# Case Study: A Three-Helix Minibinder on Ribosomal Protein uL10

An arginine stands out on this face of the target: a positive charge among valines, with a glutamate close by. Beyond it the surface turns greasy, with a methionine, a proline and then a run of leucines and isoleucines. The target is the large ribosomal subunit protein uL10 from Acidobacteriota, a protein that helps anchor the ribosomal stalk. Every structure and every verdict on binding below is computed, not measured at the bench.

Target sequence: MKSKGKKKEELENLKKDLSEAKNMFVARFEGMTVAQDTELRQKIRASNSKYRVVKNTLARKAAEGTPAEGVAQSFDGSTGIAFNSTDPVVLAKALTAYAKTNPLFVFKAGIVEGRVVNVADISSIAAMPSKEELIAKLLFLINSPAQRIAVALNGIARNLAVVIKQAVEQKKFHE

Starting design, a 71-residue minibinder: SIIARLLSRLLDIIEEILEELIKESDDENSEKLRNALKYARKLKYILDKSDEEDGSDEDLVEKFKKFVELL

Predicted complex (target, then binder):
Amino acid sequence: MKSKGKKKEELENLKKDLSEAKNMFVARFEGMTVAQDTELRQKIRASNSKYRVVKNTLARKAAEGTPAEGVAQSFDGSTGIAFNSTDPVVLAKALTAYAKTNPLFVFKAGIVEGRVVNVADISSIAAMPSKEELIAKLLFLINSPAQRIAVALNGIARNLAVVIKQAVEQKKFHE
Amino acid sequence: SIIARLLSRLLDIIEEILEELIKESDDENSEKLRNALKYARKLKYILDKSDEEDGSDEDLVEKFKKFVELL
Repeated sequence: MKSKGKKKEELENLKKDLSEAKNMFVARFEGMTVAQDTELRQKIRASNSKYRVVKNTLARKAAEGTPAEGVAQSFDGSTGIAFNSTDPVVLAKALTAYAKTNPLFVFKAGIVEGRVVNVADISSIAAMPSKEELIAKLLFLINSPAQRIAVALNGIARNLAVVIKQAVEQKKFHE
Repeated sequence: SIIARLLSRLLDIIEEILEELIKESDDENSEKLRNALKYARKLKYILDKSDEEDGSDEDLVEKFKKFVELL
């Protein structure tokens, strides 16, 4: 049994996750086997994303004051959330591919870059090229393997989203 | 729309990578990369002006994918 202090800690941890997540997809998973759940979690982890099964009353309370408040009504039934702060396209692709092979996993709502998106928009987001696909395509434009290696060693292809975020924070701090 | 915003951000990433590759490239690669950069900037302008066009978000994604295929 969870103590009152443990429940408050879970609320605070969930609220932190919901506050920091820029991209989040809410889904129903009722009736999934352990093997299906393990596969789902592996695909989400491969997308540099996190997955949590949430208690709906706790999730609704934790969502207050966060971007997730706009989808709090979707927290009903057996609810899981998949979220990240980096790339909504990679996560949407992984979840959409999983949903095609597992009809028990059904999208209910989403948040992309802090904005509520409807379920139909998730398909369009999943159809977009990922950042990794675009970086690979751009590196293929050059004739010299040494330039591809130099870009990889400088970390541009791997850390572009981090570099953009850091530059915005540095400008805010140094201005 | 959120789709137009996501595509615009992908173009920002493309532009940043292209600018860095141009710094690191020889004359032949530099010309190819500069042409790709011109296309990226033109498409970004079209996306930023999308308020005047009532195309669906799916059409915007398709236009972006065609641009990527031309690279």

The arginine is Arg115 and its acidic neighbor is Glu113. The greasy stretch includes Met128, Pro129, Leu134, Leu138, Leu141 and Ile142. The binder folds as three helices, and helix 1 supplies most of the contacts. Each round tests edits on the parent, the best design so far; the starting design is the first parent.

## Round 1

The edits are L6F, R9A, L21I and K65S. On the binder's helix 1, Leu6 nestles among the target's Pro88, Val112, Glu113, Ile125 and Met128, Arg9 forms a salt bridge with Glu113, and Leu21 rests against Ile142 and Val151. On helix 3, Lys65 lies over Pro129.

The variant ranks worse, so the parent stays. The model cannot place it dependably, which leaves no new contacts to read. R9A removes the positive charge facing Glu113, a plausible cost, but four edits came together and none can be singled out.

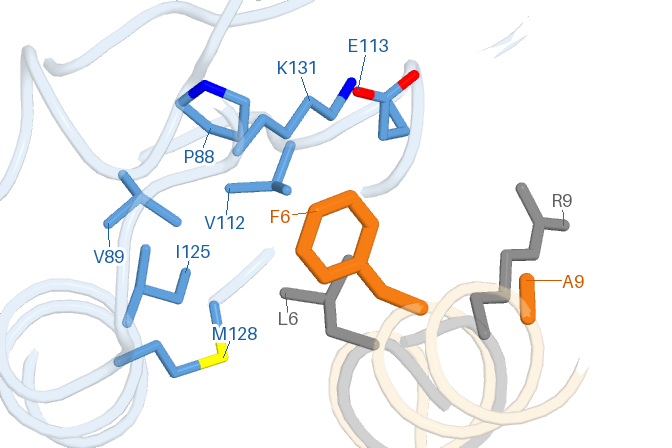
Close-up of L6F and R9A near the target's Val112, Glu113, Ile125 and Met128, with the old side chains in gray, the new ones in orange and the target's residues in blue. In every panel, a dashed line is a polar contact in that particular model; some don't hold up in repeat predictions, and the text doesn't count them.

## Round 2

The edits are R5F, L21M and I46R. Arg5, on helix 1, lies against the target's Arg115, like charge beside like charge. Leu21 still covers Ile142 and Val151, while Ile46, on helix 2, has no lasting contact with the target.

Predicted affinity rises, and all three edits carry forward. Phe5 now covers Glu113 and Arg115, Met21 meets Leu141 and Ile142, and Arg46 remains clear of the target. Ile2 also gains contact with Asp121. Removing the repulsion between two arginines probably helps, though the edits were not tested separately.

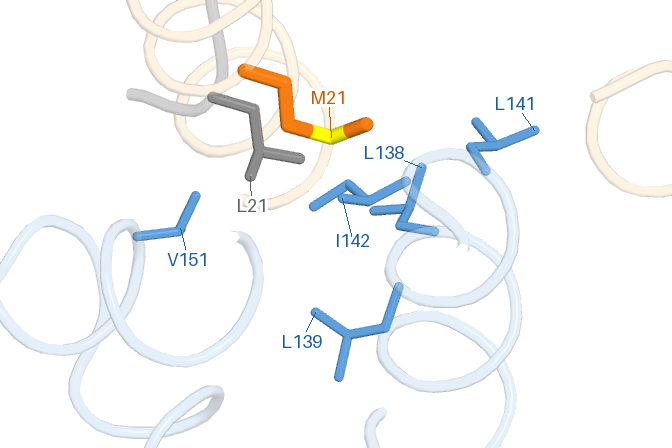
Close-up of L21M beside the target's Leu138, Leu139, Leu141, Ile142 and Val151.

## Round 3

The edits are L6D, V61K and F64A. Leu6 sits against the target's Val112, Ile125 and Met128. On helix 3, Val61 covers Ala127 and Met128, and Phe64 covers Pro129 and Leu134.

The variant is far less likely to bind, by the model, and the parent stands. No reliable placement emerges. Two edits put charge where the target is mostly nonpolar and the third trims away an aromatic ring, so a loss of greasy contact is the likely theme, whichever edit matters most.

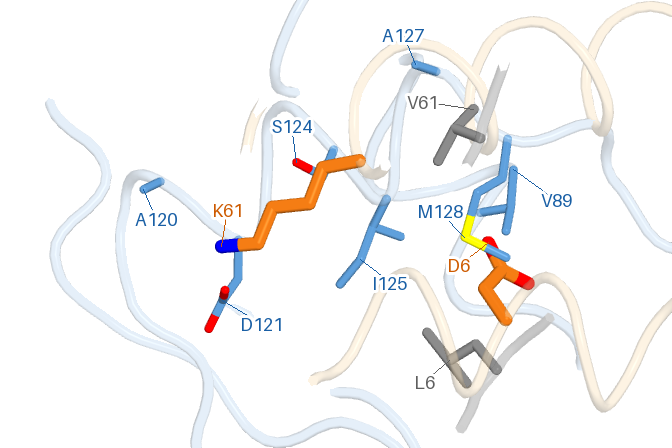
Close-up of L6D and V61K, laid onto the earlier design's pose, near the target's Ile125, Ala127 and Met128.

## Round 4

The edits are R9N, E24H and K65I. Arg9 has only light contact with the target's Glu113 in this parent. Glu24, near the end of helix 1, hydrogen-bonds to Asn154, and Lys65 grazes Ala127 and Pro129.

The variant comes out behind in the prediction and is set aside. Asn9 holds no lasting contact, His24 only skims Gln147, Ala150 and Asn154, and Ile65 grazes the same two residues as the lysine did. Asparagine is uncharged, so a weaker attraction to Glu113 may contribute.

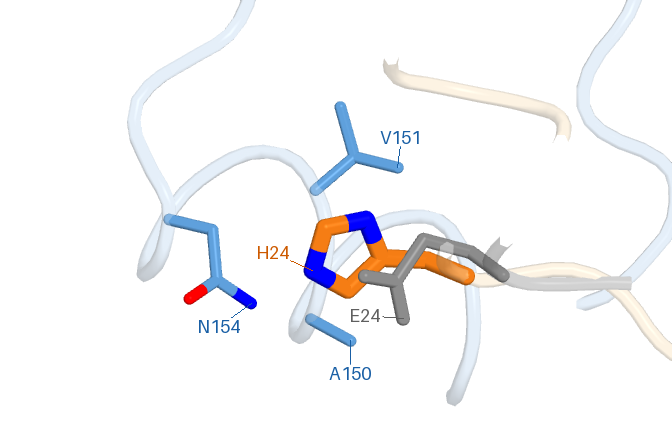
Close-up of E24H near the target's Ala150, Val151 and Asn154.

## Round 5

The edits are E20Y, K65F and E69R. Glu20, on helix 1, hydrogen-bonds to the target's Asn154 and lies against Ile156. On helix 3, Lys65 grazes Ala127 and Pro129, and Glu69 comes lightly against Lys137.

Predicted binding is much weaker, and the parent remains. The model offers no trustworthy arrangement of the new side chains. E69R replaces a negative charge near Lys137 with a positive one, which could repel, but the other two edits may matter as much.

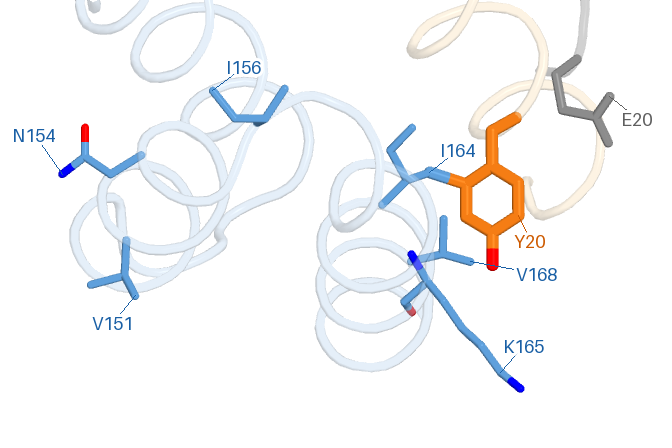
Close-up of E20Y near the target's Val151, Asn154 and Ile156.

## Round 6

The edits are I17T and L70E. Ile17, midway along helix 1, rests on the target's Leu138. Leu70, at the end of helix 3, has no lasting contact.

The variant ranks better and becomes the parent. Thr17 still rests on Leu138, and Glu70 stays clear of the target. Elsewhere, Ile3 reaches Met128 and Asn29's side chain hydrogen-bonds to the backbone of Asn143, while Leu10 loses Lys131 and Leu71 loses Leu141. With contacts both won and lost, the gain has no clear explanation at the interface.

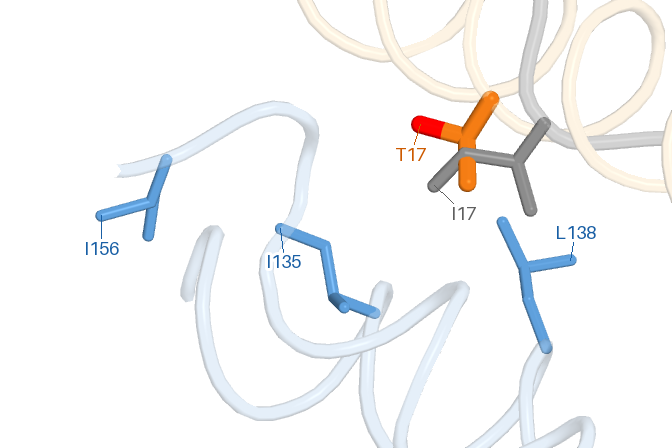
Close-up of I17T near the target's Ile135, Leu138 and Ile156.

## Round 7

The edits are F5Y, I13V and L71R. Phe5 covers the target's Glu113 and Arg115, Ile13 on helix 1 lies along Lys131, and Leu71, in the loop at the binder's tail, rests on Lys137.

Predicted affinity falls sharply, so nothing carries forward. The new side chains cannot be placed with confidence. L71R sets a positive charge near Lys137, and repulsion there is one possible cause among three edits.

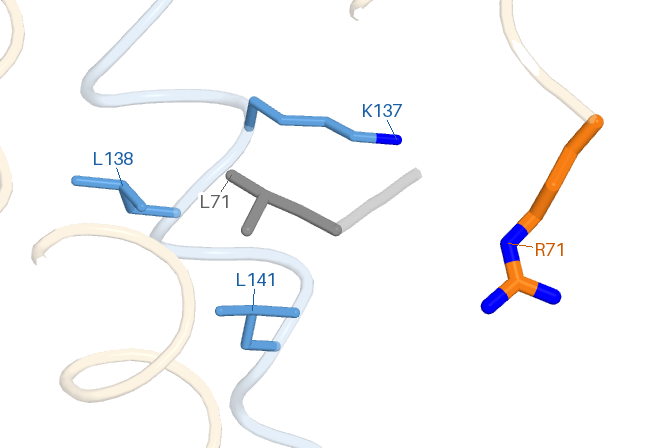
Close-up of L71R, laid onto the earlier design's pose, near the target's Lys137, Leu138 and Leu141.

## Round 8

The edits are S1E, M21F and K65Q. Ser1, in the opening loop, lightly meets the target's Arg115. Met21 lies against Leu138, Leu139 and Ile142, and Lys65 grazes Ala127 and Pro129.

By the model, this variant is less likely to bind, and the parent is kept. Yet Glu1 still lightly meets Arg115, Phe21 keeps all three of the methionine's partners and adds Val151, and Gln65's side chain hydrogen-bonds to the backbone of Ala127. The contacts do not explain the decline.

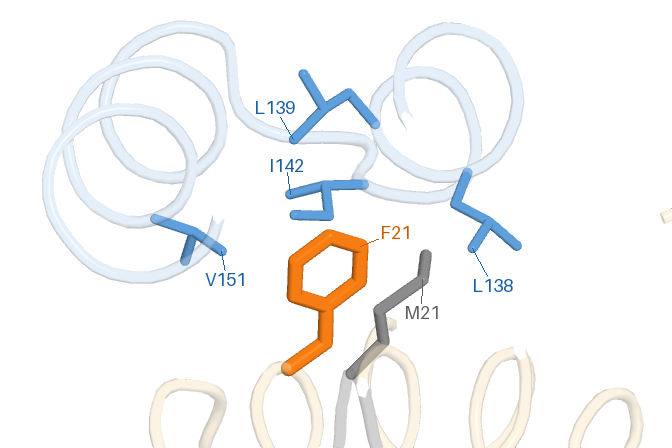
Close-up of M21F against the target's Leu138, Leu139, Ile142 and Val151.

## Round 9

The edits are L18F, S25D and K32W. Leu18, on helix 1, rests on the target's Leu138. Ser25, in the loop after helix 1, lightly meets Gln147, and Lys32, on helix 2, lightly meets Leu141.

The variant ranks worse and is dropped. Phe18 keeps Leu138, Asp25 loses its contact, and Trp32 settles on Leu141. The whole binder shifts: Ile13 gains Leu134, Lys65 gains Pro129 and Leu71 gains Leu141, but Ile3 loses Met128, Met21 loses Leu138, and Arg9 loses its salt bridge with Glu113. Losing that charge pair may outweigh the new greasy contacts.

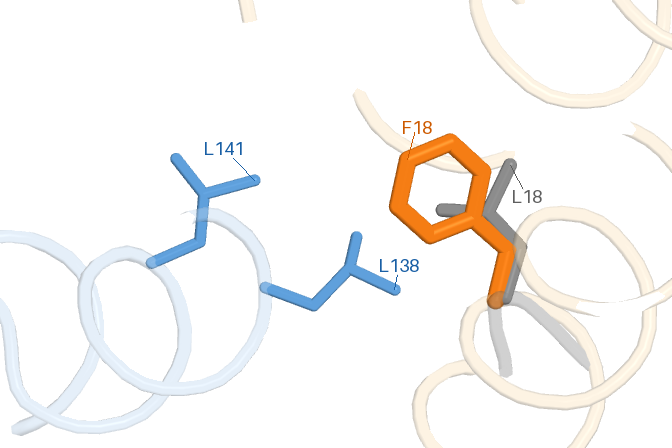
Close-up of L18F near the target's Leu138 and Leu141, with the old binder laid onto the new pose.

## Round 10

The edits are I2R, M21Q, V61F and E69S. Ile2, at the start of helix 1, touches the target's Arg115, Val117 and Asp121. Met21 covers Leu138, Leu139 and Ile142, Val61 covers Ala127 and Met128, and Glu69 lightly meets Lys137.

The variant comes out far behind in the prediction, and the parent holds. Its pose is too uncertain to interpret. M21Q places a polar side chain among leucines and an isoleucine, a likely penalty, though it cannot be separated from the other three edits.

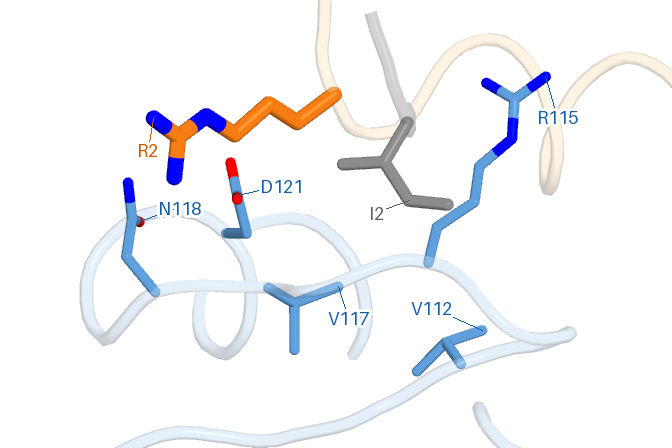
Close-up of I2R, laid onto the earlier design's pose, near the target's Val112, Arg115, Val117, Asn118 and Asp121.

## Round 11

The edits are L7W, N29Q, D57R and K65W. Leu7, on helix 1, rests on the target's Met128. Asn29, on helix 2, lies against Ile142 and uses its side chain to hydrogen-bond to the backbone of Asn143 and to Gln147. Asp57, on helix 3, sits near the like charge of Asp121, and Lys65 grazes Ala127 and Pro129.

Predicted binding is weaker, so the edits are abandoned. Trp7 touches Met128 and Pro129, and Trp65 spreads over Leu134, Lys137, Leu138 and Leu141. But Gln29 only skims Ile142, Asn143 and Ser144, Arg57 makes no lasting contact, and the binder shifts. Leu10 gains Pro129 and Ile13 gains Leu134 and Ile135, while Ile14 and Met21 lose Leu138 and Arg9 loses its salt bridge with Glu113. The lost polar contacts may cost more than the tryptophans return.

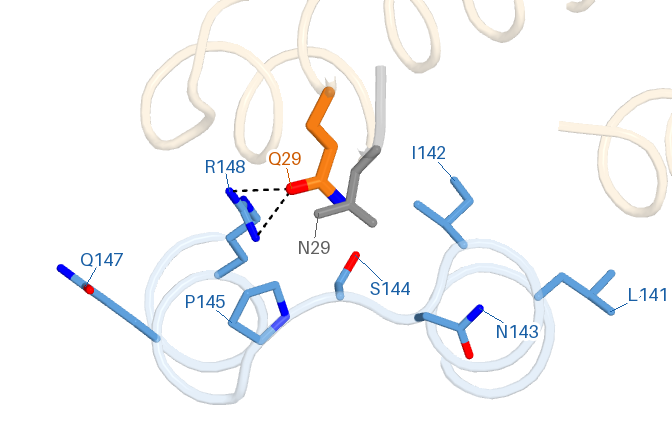
Close-up of N29Q near the target's Ile142, Asn143, Ser144 and Gln147.

## Round 12

The edits are D12R, I13F and K32Q. Asp12, on helix 1, has no lasting contact. Ile13 lies along the target's Lys131, and Lys32 lightly meets Leu141.

The variant comes out ahead in the prediction and becomes the parent. Phe13 keeps Lys131 and adds Leu134 and Ile135, Gln32 lightly meets Leu141 and Asn143, and Arg12 stays free. Asn29 gains Gln147, Leu33 gains Ile142 and Lys65 gains Pro129, while Phe5 gives up Glu113. The larger nonpolar surface of Phe13 is a likely contributor, not an isolated cause.

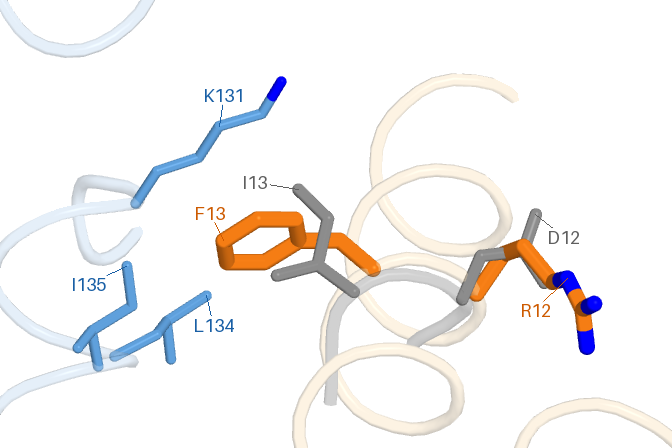
Close-up of I13F and D12R near the target's Lys131, Leu134 and Ile135.

## Round 13

The edits are A36G and Y39I, both on helix 2. Ala36 lightly meets the target's Leu141, and Tyr39 has no lasting contact.

The variant ranks far worse, and the parent stays. Gly36 lightly meets Ile142 and Ile39 gains Leu138, but Asn29 loses Gln147, Lys65 loses Pro129 and Leu71 loses Lys137. Glycine tends to loosen a helix, which may matter here, although Y39I came with it.

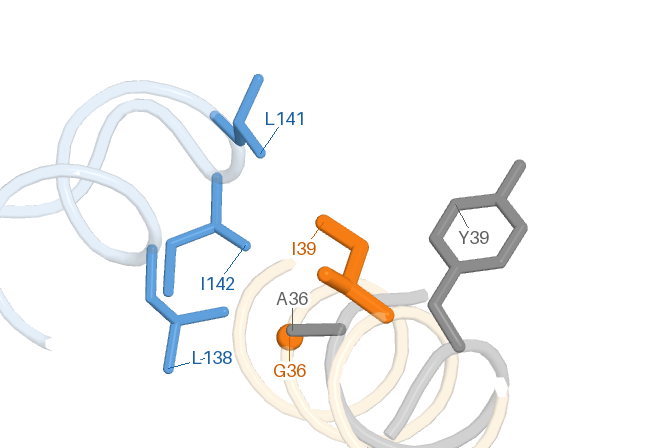
Close-up of Y39I and A36G near the target's Leu138, Leu141 and Ile142, with the old binder laid onto the new pose.

## Round 14

The edits are I3L, F5Y and R9K, all on helix 1. Ile3 touches the target's Ser124 and Met128, Phe5 covers Arg115, and Arg9 holds its salt bridge with Glu113.

Predicted affinity falls, and the parent is retained. Leu3 keeps both partners and Tyr5 touches Glu113 as well as Arg115, but Lys9 only lightly meets Glu113. Ile2 gains Val112, and Asp57 moves out of range of Asp121. The weakened charge pairing at position 9 is the most visible loss.

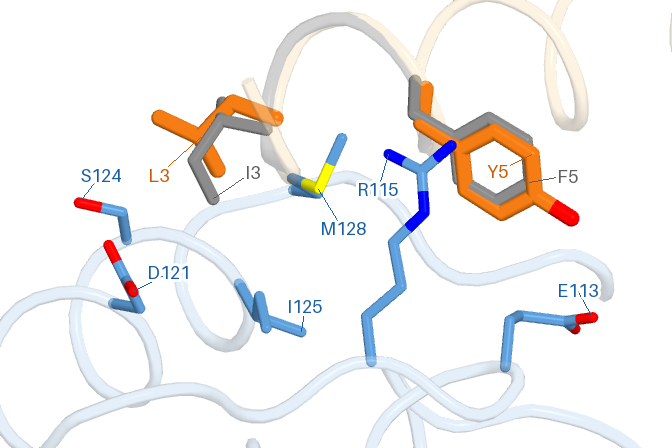
Close-up of I3L and F5Y near the target's Glu113, Arg115, Ser124 and Met128.

## Round 15

The edits are F5E, E24D and Q32L. Phe5 covers the target's Arg115, Glu24 lies against Asn154, and Gln32 lightly meets Leu141 and Asn143.

Predicted binding is much weaker, and none of the edits survives. Glu5 does form a salt bridge with Arg115, but Asp24 touches nothing lasting and Leu32 only skims Ile142. The binder shifts: Ile2 gains Val112 but loses Val117 and Asp121, Ile3 trades Met128 for Ile125, and Ile14 gains Ile135. The new charge pair evidently does not make up for the other changes in the model.

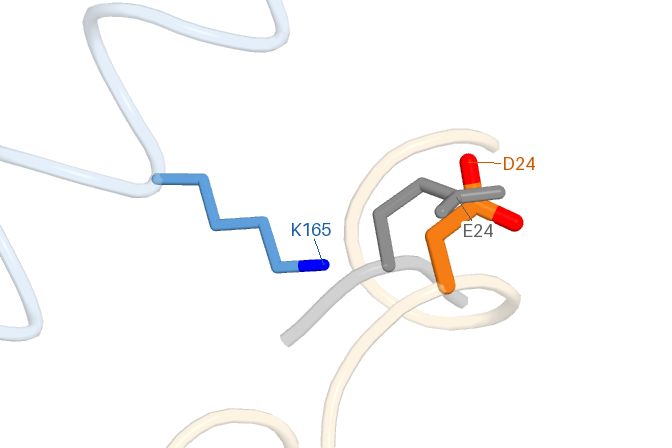
Close-up of E24D near the target's Lys165, with the old binder laid onto the new pose.

## Round 16

The edits are I3M, L10Y, S25L and N35R. Ile3 touches the target's Ser124 and Met128. Leu10, on helix 1, lies among Met128, Lys131 and Leu134. Ser25 lightly meets Ile142, Gln147 and Val151, and Asn35, on helix 2, has no lasting contact.

The variant is more likely to bind, by the model, and becomes the parent. Met3 adds Ile125. Tyr10 keeps its three neighbors, adds Pro88 and Val89, and hydrogen-bonds to Asp87. Leu25 settles on Ile142, Arg35 stays free, and Phe5 regains Glu113. In exchange, Glu20 loses Ile156, and Met21 and Asn29 lose Ile142. Tyrosine's mix of aromatic ring and polar hydroxyl suits such a mixed patch, so L10Y probably helps, but the credit is shared.

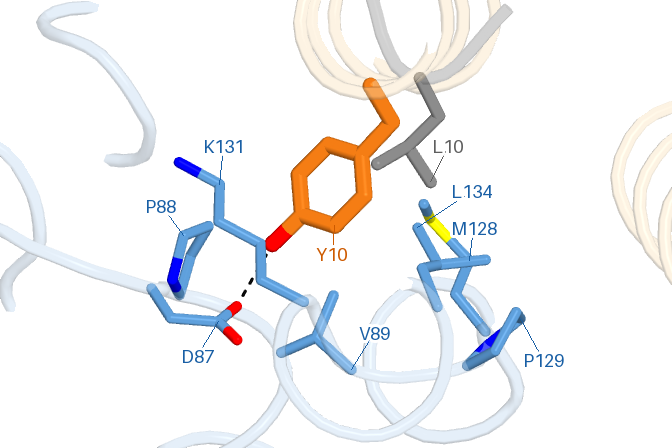
Close-up of L10Y near the target's Asp87, Pro88, Val89, Met128, Lys131 and Leu134.

## Round 17

The edits are M3F and D57Q. Met3 touches the target's Ser124, Ile125 and Met128, and Asp57 sits near the like charge of Asp121.

The variant ranks far worse, leaving the parent in place. Phe3 keeps Ser124 and Ile125 and gains Asp121 but loses Met128, and Gln57 makes no lasting contact. Glu24 regains its hydrogen bond to Asn154 and Val68 gains Pro129, yet Val61 loses both Ala127 and Met128. Less cover over Met128 may explain part of the drop.

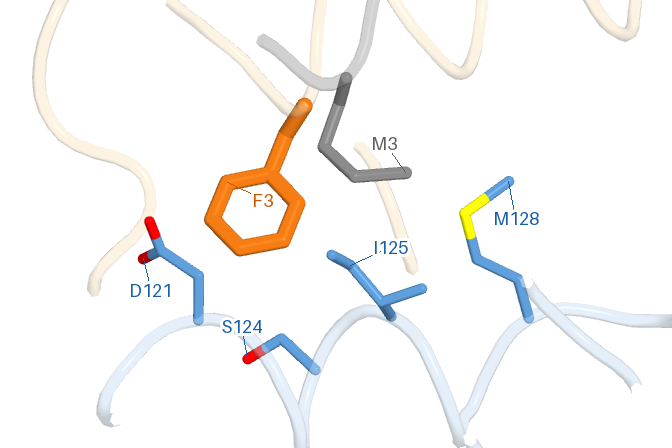
Close-up of M3F near the target's Asp121, Ser124, Ile125 and Met128.

## The best design

The parent from Round 16 is the overall best, with a far better predicted ranking than the starting design.

Best design: SIMAFLLSRYLRFIEETLEEMIKELDDENSEQLRRALKYARKLKYRLDKSDEEDGSDEDLVEKFKKFVEEL

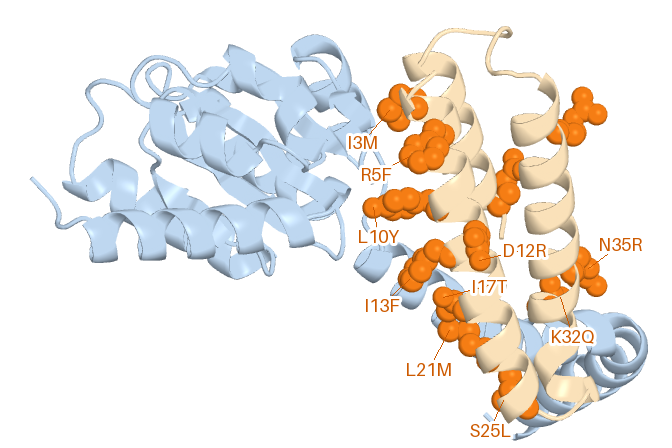
The whole complex, with the target in pale blue, the binder in pale orange and the side chains that differ from the start shown as orange spheres.

## What this target wants from a binder

The predictions favor a helix 1 that is greasy along most of its contact face, with polar groups at a few chosen points. Near Arg115, position 5 does best with phenylalanine; tyrosine and glutamate appear only in variants that fell behind. Position 9 favors arginine, facing Glu113: alanine, asparagine and lysine all came in weaker variants, though never alone. Leucine at position 6 and methionine at position 3 suit the area around Ile125 and Met128.

Farther along, the favored choices are tyrosine at position 10, for the patch from Asp87 to Leu134, and phenylalanine at 13, beside Lys131, Leu134 and Ile135. Methionine at 21 suits the leucine-rich stretch, where isoleucine, phenylalanine and glutamine all came in losing variants. Position 17 tolerates threonine against Leu138.

On the other helices, Val61 and Phe64 cover Ala127, Met128, Pro129 and Leu134, and Asn29 offers polar contacts near Asn143 and Gln147. Lys65 touches little, yet all five replacements arrived in weaker variants.

Several things look best avoided: charge in the greasy center, positive charge near Lys137, and glycine in helix 2. Extra contact alone is a poor guide, since bulky aromatics at positions 21, 32 and 65 gained neighbors in variants that still ranked worse. Most edits were tested in groups, so these are leanings of the model, not proven rules.